# Side-chain swaps in an antibody Fv against an integration host factor-like domain

An arginine stands at the centre of the site, in a loop where further arginines mingle with serines, glycines and a glutamate. The loop and nearby helices form a largely basic surface on the target, an integration host factor-like helix-two turn-helix domain-containing protein.

Target sequence: MVLKDLSDEDRAKARAKALEARTRRASIKNEFATGNLTISQILELVPSDEAVGRLRVGELLEALPGVGTVRASTIMHKLGISESRRMRGLGRKQKNALTEYFSTDSKSNSRAR

Starting antibody Fv: VH: EVQLVQSGAEVKKPGASVKVSCKASGYTLTDDYMYWVRQAPGQGLEWIGEIFTDSGETNFNEKFKSRATLTVDTSTSTAYLELSSLRSEDTAVYYCARGDYYEYWGQGTLVTVSS VL: DIQMTQSPSSLSASVGDRVTITCKASQNIKKYLAWFQQKPGKAPKGLIRSASILQSGVPSRFSGSGSGTDFTLTISSLQPEDFATYYCQQRKDDVPTFGQGTKVEIK

Predicted complex (target, then binder):
């Protein structure tokens, strides 16, 4: 049972938590885009970071310079990852494919930074 | 061929719990989402929640979060929705669905909640 | 939650008619929109994913368009088996939400 005062406080907490999650995801995307985090390091965050786990794989890829919606979709199709899939929903084969793609992708300079 | 077969209709009293099963065949329940959606009589579709079969991680519509539990038994390829503290407005057909794009649906389970 | 509003709530049409159903999102959902068909007493069936991509086995008379907040499902030549209720669903948020449905009836 939720008291009226707790309901108002619960709404404020939910807004703050949502903002926190959006801010965290934006930070992760930026660090990926600039090469400060590798895909492997981001994947390692998923078990302990709910905001990272809820990040769509496509949105993470779109953070890279020169990768828009079409290119992100093409990469994901090649790797067997559906357009809707979030980081927390990647199976072991998909994680390996994603890691391997970025370890050999000469078209991206994100890691060189 | 992928099939989802749900448990039979249930009649419950207010305050009780119900556990609906959804047995998958034609594939292994791994690396995939199972979704639960309900439909009250004469009403539209309402999303309840999801479970990722590999990790067991769940996500719920806030409306159900305190009363719903999703589980998967990989040894029997069966997903479960348990809904507690039932109310008359919980009377609905409950569906399971699988795949990122809801490619496969169970036949639905009618749960009737009445005194 | 992102609210999805369908128009019209119901319509009457004849076989062969072109039918257009719209779905408006309360905020930008990019292309993360799906369309479903449901016949009485049956589970929903996926028609379209990602706003415009037909699901496997869906006849080509169905098409979807739109991005952002405004989306359209079109049936180019209505067939007897198309009399059903149609739902849109946003998948942008962690919690998907459905539109209220559009019932397509025989005129």
């Amino acid at each position: 049972m939720v008291l009226k005062d707790l309901s108002d406080e619960d709404r404020a907490k939910a807004r703050a938590k949502a903002l926190e999650a959006r801010t965290r995801r934006a930070s992760i995307k930026n660090e990926f885009a600039t090469g400060n985090l590798t895909i492997s390091q981001i994947l390692e965050l998923v078990p302990s970071d709910e905001a990272v786990g809820r990040l769509r794989v496509g949105e993470l890829l779109e953070a890279l310079p020169g990768v828009g919606t079409v290119r992100a979709s093409t990469i994901m199709h090649k790797l067997g990852i559906s357009e809707s899939r979030r980081m927390r929903g990647l199976g072991r084969k998909q994680k390996n494919a994603l890691t391997e793609y970025f370890s050999t992708d000469s078209k991206s300079n994100s890691r060189a930074r | 061929e992928v099939q989802l077969v749900q448990s039979g209709a249930e009649v419950k009293k207010p305050g009780a719990s119900v556990k609906v099963s959804c047995k998958a065949s034609g594939y292994t329940l791994t690396d995939d989402y199972m979704y639960w959606v309900r439909q009250a009589p004469g009403q539209g579709l309402e999303w309840i929640g999801e479970i990722f079969t590999d990790s067991g991680e769940t996500n719920f519509n806030e409306k159900f979060k305190s009363r719903a539990t999703l589980t998967v038994d990989t040894s029997t390829s069966t997903a479960y929705l348990e809904l507690s503290s039932l109310r008359s407005e919980d009377t609905a057909v409950y569906y399971c669905a699988r795949g990122d794009y809801y490619e496969y649906w169970g036949q639905g389970t009618l749960v009737t909640v009445s005194s | 939650d992102i609210q999805m509003t369908q128009s019209p709530s119901s319509l009457s049409a004849s076989v062969g008619d072109r039918v257009t159903i719209t779905c408006k999102a309360s905020q930008n959902i990019k292309k993360y929109l799906a369309w479903f068909q449901q016949k009485p007493g049956k589970a929903p069936k996926g028609l379209i994913r990602s706003a415009s991509i037909l699901q496997s086995g869906v006849p080509s008379r169905f098409s979807g368009s739109g991005s952002g907040t405004d989306f359209t499902l079109t049936i180019s030549s209505l067939q007897p088996e198309d009399f059903a209720t149609y739902y849109c669903q946003q998948r942008k948020d962690d919690v998907p939400t459905f539109g209220q449905g559009t019932k397509v009836e025989i005129k």

All structures and binding outcomes here are computed predictions, not measurements. Binder residues carry the prefix H: or L: for the heavy or light chain, and target residues carry none. Numbering runs sequentially along each chain. Each variant is made from the incumbent, the best design so far, and compared with it.

## 1. H:D100Y

H:D100, in CDR-H3, lies against S82 and R85, hydrogen-bonding to the first and forming a salt bridge with the second. When it becomes tyrosine, predicted affinity falls.

The variant has no reliable pose to inspect. A bulky neutral ring cannot replace the charge pairing with R85, which probably contributes to the loss. The starting design remains the incumbent.

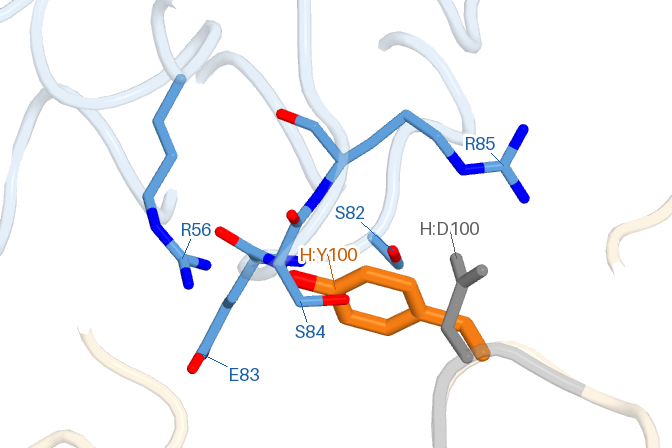
H:D100Y laid onto the earlier pose near S82 and R85, with the old side chain gray, the new one orange and target residues blue. Each close-up shows one of several predicted models, with close polar atoms joined by dashes; the text follows the consensus of the predictions, so the two can differ.

## 2. H:F52H

H:F52, in CDR-H2, rests on G89 and L90, and this swap gives it a smaller, polar ring. Predicted binding stays about level.

Histidine keeps the G89 contact and hydrogen-bonds to that backbone, but leaves L90. Elsewhere, H:D31 meets G91 and Q94, and H:Y101 bonds to the S84 backbone. These gains may offset the lost packing. The swap is not kept.

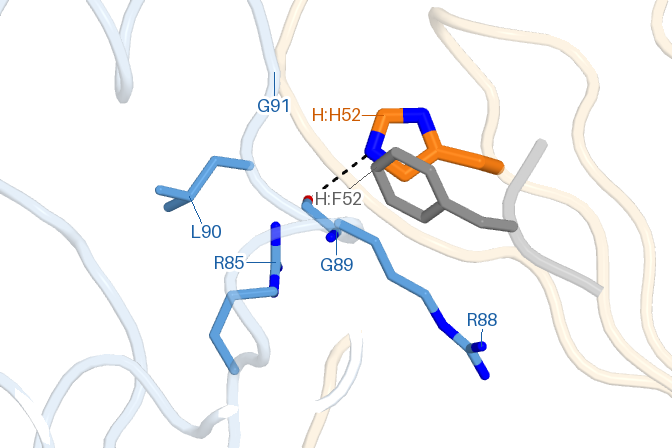
H:F52H beside G89, L90 and G91.

## 3. H:F52W and H:N59W

Tryptophan replaces both H:F52, over G89 and L90, and its CDR-H2 neighbour H:N59, which only grazes R54 and R88. With these swaps, the modelled complex seems more loosely bound.

No dependable pose emerges. Two large rings may crowd the target loop, although neither can be blamed individually. Both are discarded.

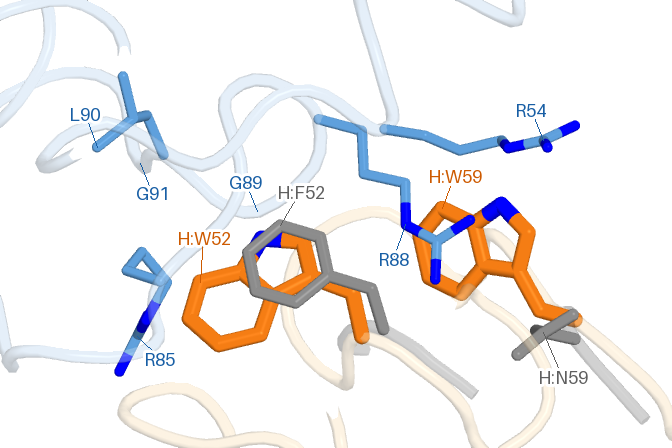
H:F52W and H:N59W with R54, R88, G89 and L90.

## 4. H:N59Y and L:D94H

H:N59, at the fringe of R54 and R88, becomes tyrosine. Histidine replaces L:D94 of CDR-L3, which leans on R54 and forms salt bridges with R54 and R86. The affinity prediction points down.

The new contacts are uncertain. Mostly neutral histidine is a plausible poor substitute for a carboxylate between two arginines, but the tyrosine may also matter. The incumbent stands.

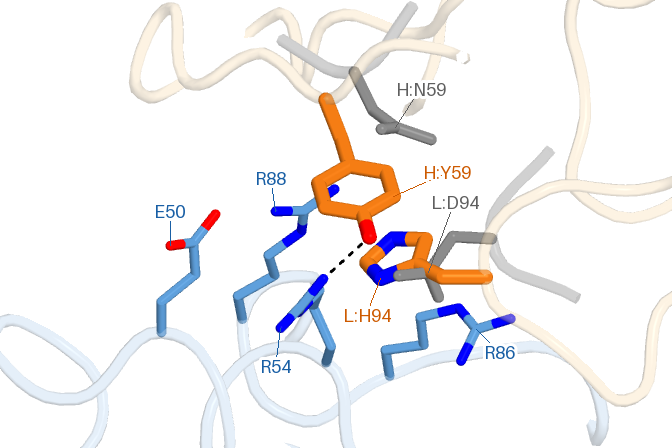
L:D94H and H:N59Y among R54, R86 and R88.

## 5. H:N59W and L:K92Y

Two marginal residues become aromatic: H:N59, near R54 and R88, and L:K92 of CDR-L3, which brushes R56 and R86. For this pair, computed binding is essentially unchanged.

H:W59 settles against R88, and L:Y92 makes a backbone hydrogen bond to R56. The tryptophan thus appears tolerable in this company, though the added contacts bring no evident advantage. Neither swap is carried forward.

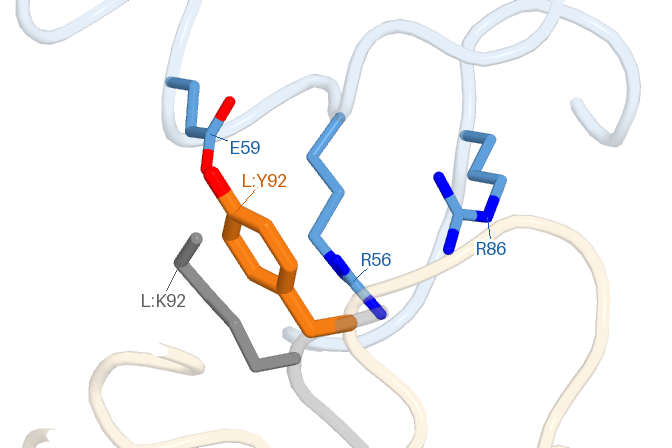
L:K92Y near R56, E59 and R86.

## 6. H:D54E

H:D54, in CDR-H2, scarcely reaches G91. Glutamate preserves its charge and adds a methylene group. With H:D54E, the modelled complex seems more tightly bound.

The longer side chain lies against G91 and hydrogen-bonds to the R92 backbone. Across the interface, L:Y32 gains a hydrogen bond to E59, while L:D93 loses its backbone bond to R86. Extra reach may help in this background, though the light-chain adjustments could share in the effect. This variant becomes the incumbent.

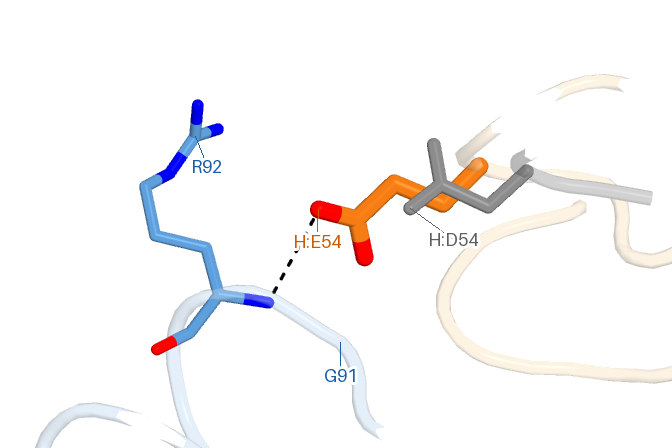
H:D54E beside G91 and R92.

## 7. H:F52Y and L:K92E

H:F52, now covering G89, L90 and G91, gains a hydroxyl. L:K92, now making a backbone hydrogen bond to R86, becomes glutamate. Predicted affinity drops.

L:E92 keeps that bond and adds a backbone bond and a salt bridge to R56, but H:Y52 retains only G91. H:E54 moves its packing from G91 to R92, H:E50 loses a salt bridge with R88, and H:D31 loses a backbone bond to R85. These heavy-chain disturbances may outweigh the gains, which include H:Y33 against R85 and L:D94 against R88. The pair is set aside.

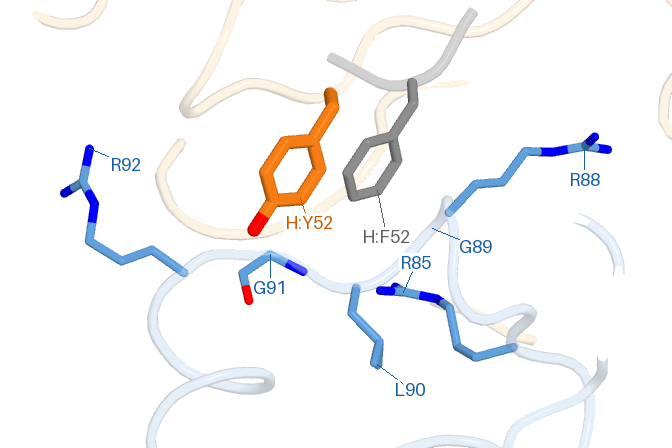
H:F52Y alongside G89, L90, G91 and R92.

## 8. H:D100P and H:Y101S

Proline replaces H:D100, the partner of S82 and R85. Serine replaces H:Y101, which lies along S82, E83 and S84 and hydrogen-bonds to the E83 backbone. For this CDR-H3 pair, computed binding goes down.

The pose shifts: H:P100 sits against G80 and S82, H:S101 hardly reaches the target's H77, and L:K31 meets T69. The contacts of H:D31 with R85, H:Y33 with G89 and H:E50 with R88 disappear. The original acid and ring probably help to position the whole Fv, and both are retained.

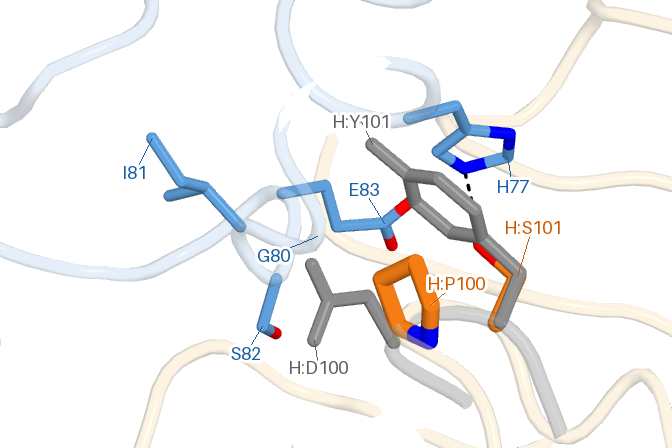
H:D100P and H:Y101S near the target's H77, G80 and S82, with the old binder laid onto the new pose.

## 9. H:F52Y and L:R91K

Tyrosine again replaces H:F52 over G89 to G91. Lysine replaces L:R91 of CDR-L3, which makes a backbone hydrogen bond to R56. With these swaps, the modelled complex seems far more loosely bound.

There is no trustworthy pose, and the old contacts do not explain so large an effect from two conservative changes. H:F52Y is shared with variant 7, which makes it suspect without isolating it. The incumbent is unchanged.

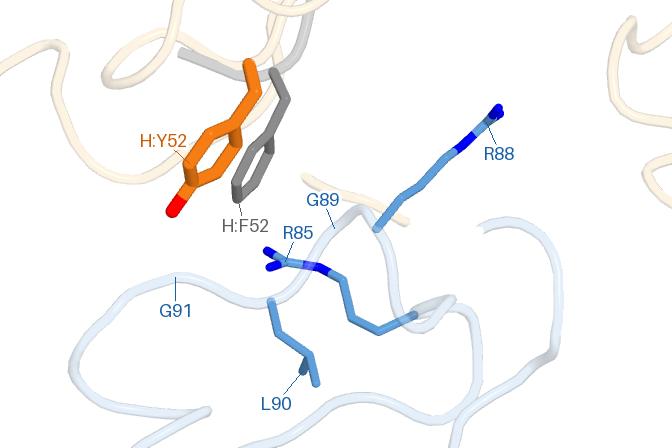
H:F52Y laid onto the earlier pose beside G89, L90 and G91.

## 10. H:Y101R

H:Y101 alone changes, giving up the ring that spans S82 to S84 and the side chain's place beside the E83 backbone. Predicted affinity falls sharply.

The variant cannot be placed with confidence. Arginine could in principle pair with E83, but it removes an aromatic surface and brings positive charge to an arginine-rich site, and either may be costly. Tyrosine stays.

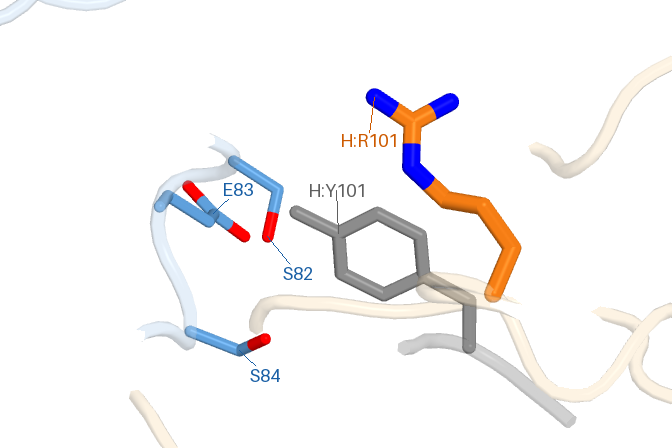
H:Y101R laid onto the earlier pose next to S82, E83 and S84.

## 11. L:R91Y and L:K92R

L:R91 and L:K92 engage the target through backbone hydrogen bonds, to R56 and R86 respectively. When they become tyrosine and arginine, computed binding goes up.

Both bonds survive. L:Y91 also rests on E83 and S84 and hydrogen-bonds to E83, while L:R92 forms a salt bridge with E59. E83 gains a hydrogen bond from H:Y101 and contact with L:Y32, and L:D93 recovers its bond to R86. Lost are the salt bridges of L:R49 with E83 and L:D94 with R88, and the H:F52 contact with G91.

Surrounding E83 with tyrosines is a plausible source of the gain, although the swaps are not tested separately. Both enter the incumbent.

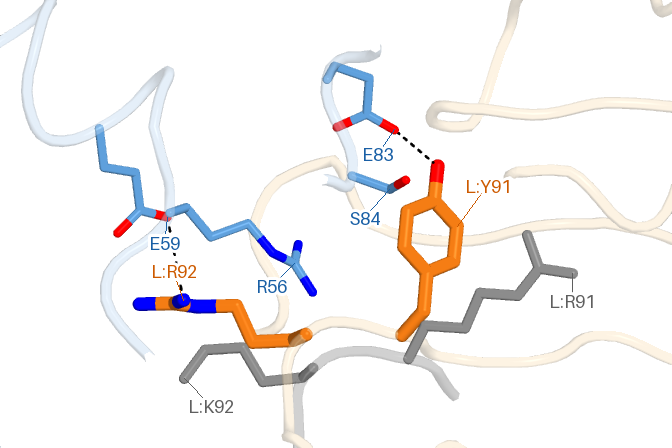
L:R91Y and L:K92R with R56, E59, E83 and S84.

## 12. L:Y32V and L:Y91H

L:Y32, in CDR-L1, lies against R56 and E83 and hydrogen-bonds to E59. It becomes valine, while L:Y91, which contacts R56, E83 and S84, becomes histidine. With both swaps, the modelled complex seems much more loosely bound.

No clear pose results. The smaller side chains probably cannot reproduce the tyrosines' combination of broad packing and hydrogen bonding, though their separate costs are unknown. Neither is adopted.

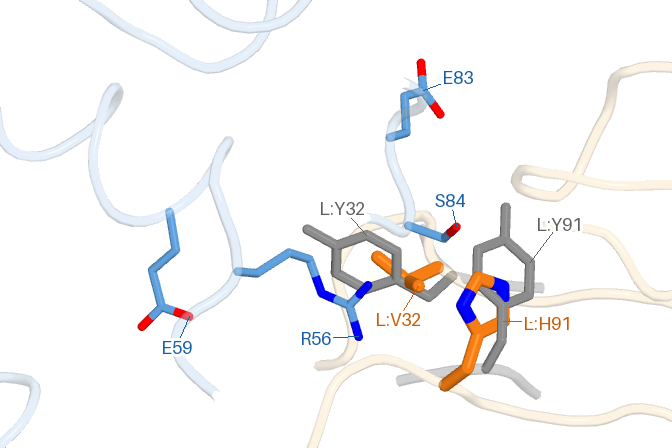
L:Y91H and L:Y32V near R56, E59, E83 and S84.

## 13. H:E57Y and H:D100T

H:E57 of CDR-H2, by now only skimming R88, becomes tyrosine. H:D100, still engaged with S82 and R85, becomes threonine. The affinity prediction points steeply down.

The binding geometry is unresolved. Two acids are removed opposite a basic surface, and loss of the R85 salt bridge is a likely contributor, in keeping with variant 1. The incumbent holds.

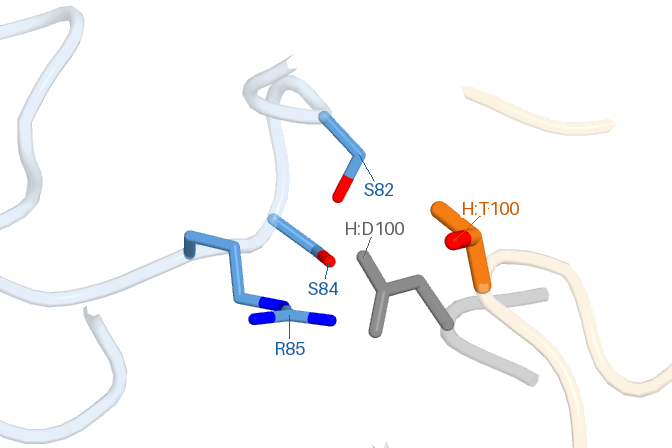
H:D100T laid onto the earlier pose beside S82, S84 and R85.

## 14. H:D31S and L:R92E

Serine replaces H:D31 of CDR-H1, which makes a backbone hydrogen bond to R85. Glutamate replaces L:R92, which pairs with E59 and makes a backbone bond to R86. For this combination, computed binding rises.

Both backbone bonds persist, while the salt bridge from that light-chain position to E59 and the L:Y32 contact with E83 vanish. In return, L:D94 regains its R88 salt bridge, H:F52 returns to G91, and H:Y101 bonds to the S84 backbone. Neither new side chain adds a direct contact, so the benefit may come from resettling or from more negative charge in CDR-L3. Both swaps are carried forward.

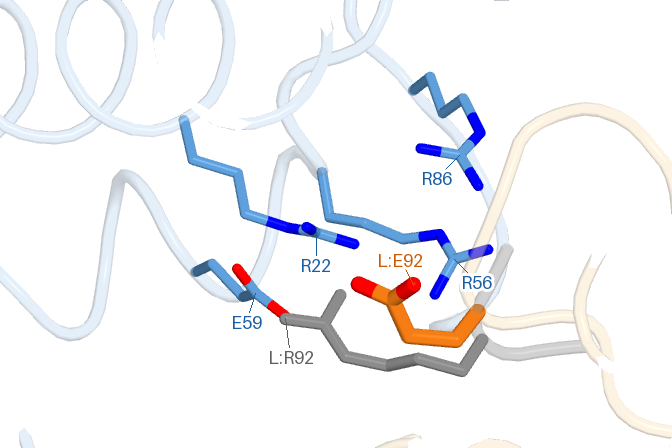
L:R92E with R22, R56, E59 and R86.

## 15. H:D100S and H:Y101R

H:D100, holding S82 and R85, becomes serine. H:Y101, which covers S82 to S84 and now hydrogen-bonds to both E83 and S84, becomes arginine. With these swaps, the modelled complex seems more loosely bound.

H:S100 merely rests on S82, and H:R101 makes only glancing contact with E83 and S84, forming no salt bridge. The lost packing and polar bonds probably account for the decline. The pair is dropped.

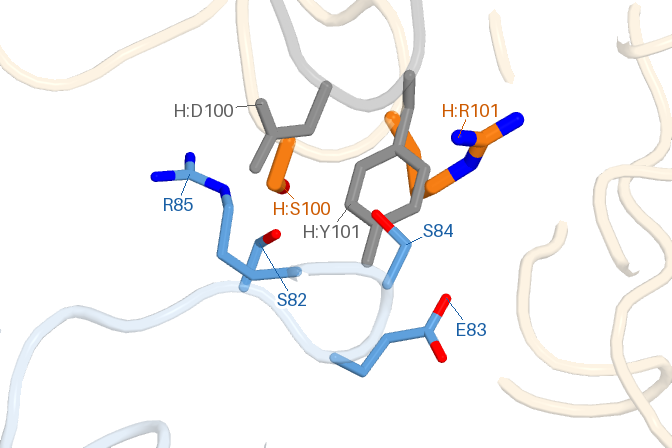
H:Y101R and H:D100S along S82, E83, S84 and R85.

## 16. H:E54D

H:E54, which touches G91 and hydrogen-bonds to the R92 backbone, reverts to aspartate. Predicted affinity is roughly flat.

The shorter acid scarcely reaches either residue, and H:Y101 loses its bond to the S84 backbone. The contacts do not explain why this costs so little. The advantage in variant 6 may depend on the surrounding sequence. The incumbent keeps glutamate.

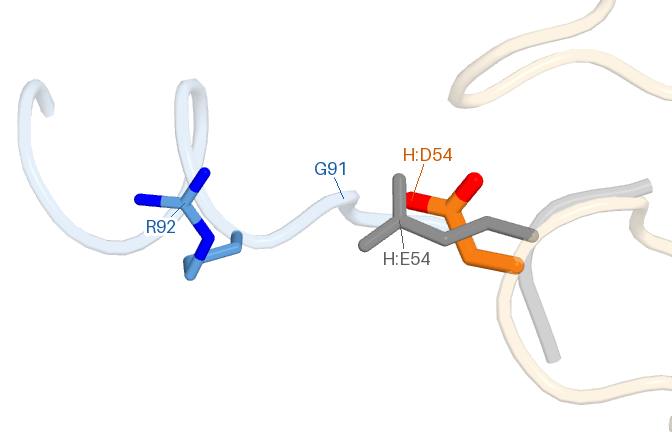
H:E54D next to G91 and R92.

## The resulting design and the target's preferences

The best design is variant 14, which differs from the start by H:D31S, H:D54E, L:R91Y and L:K92E. Its predicted binding is far better than the starting design's, and its interface is modelled with moderate confidence.

Final sequence: VH: EVQLVQSGAEVKKPGASVKVSCKASGYTLTSDYMYWVRQAPGQGLEWIGEIFTESGETNFNEKFKSRATLTVDTSTSTAYLELSSLRSEDTAVYYCARGDYYEYWGQGTLVTVSS VL: DIQMTQSPSSLSASVGDRVTITCKASQNIKKYLAWFQQKPGKAPKGLIRSASILQSGVPSRFSGSGSGTDFTLTISSLQPEDFATYYCQQYEDDVPTFGQGTKVEIK

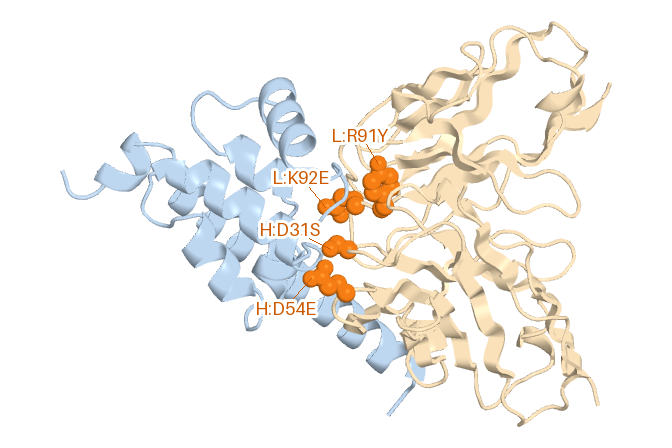
The whole final complex, with the target pale blue, the binder pale orange and side chains that differ from the start as orange spheres.

The predictions favor acids facing the target's arginines and tyrosines around E83 and E59. The clearest evidence, from single swaps, supports aspartate at H:100 against R85 and tyrosine at H:101 along S82 to S84. Paired swaps also support an acid at L:94, among R54, R86 and R88, and tyrosines at L:32 and L:91.

Over the glycine-rich end of the loop, the predictions favor a compact ring at H:52, either phenylalanine or histidine. Glutamate at H:54 reaches the R92 backbone, though aspartate does about as well in the final background. H:31 and L:92 bond through the backbone and appear more permissive.

The changes to avoid, on these predictions, are removing the acids at H:100 and L:94, placing arginine at H:101, and shrinking the light-chain tyrosines together. Larger rings at H:52 also merit caution, although they appear only alongside other swaps.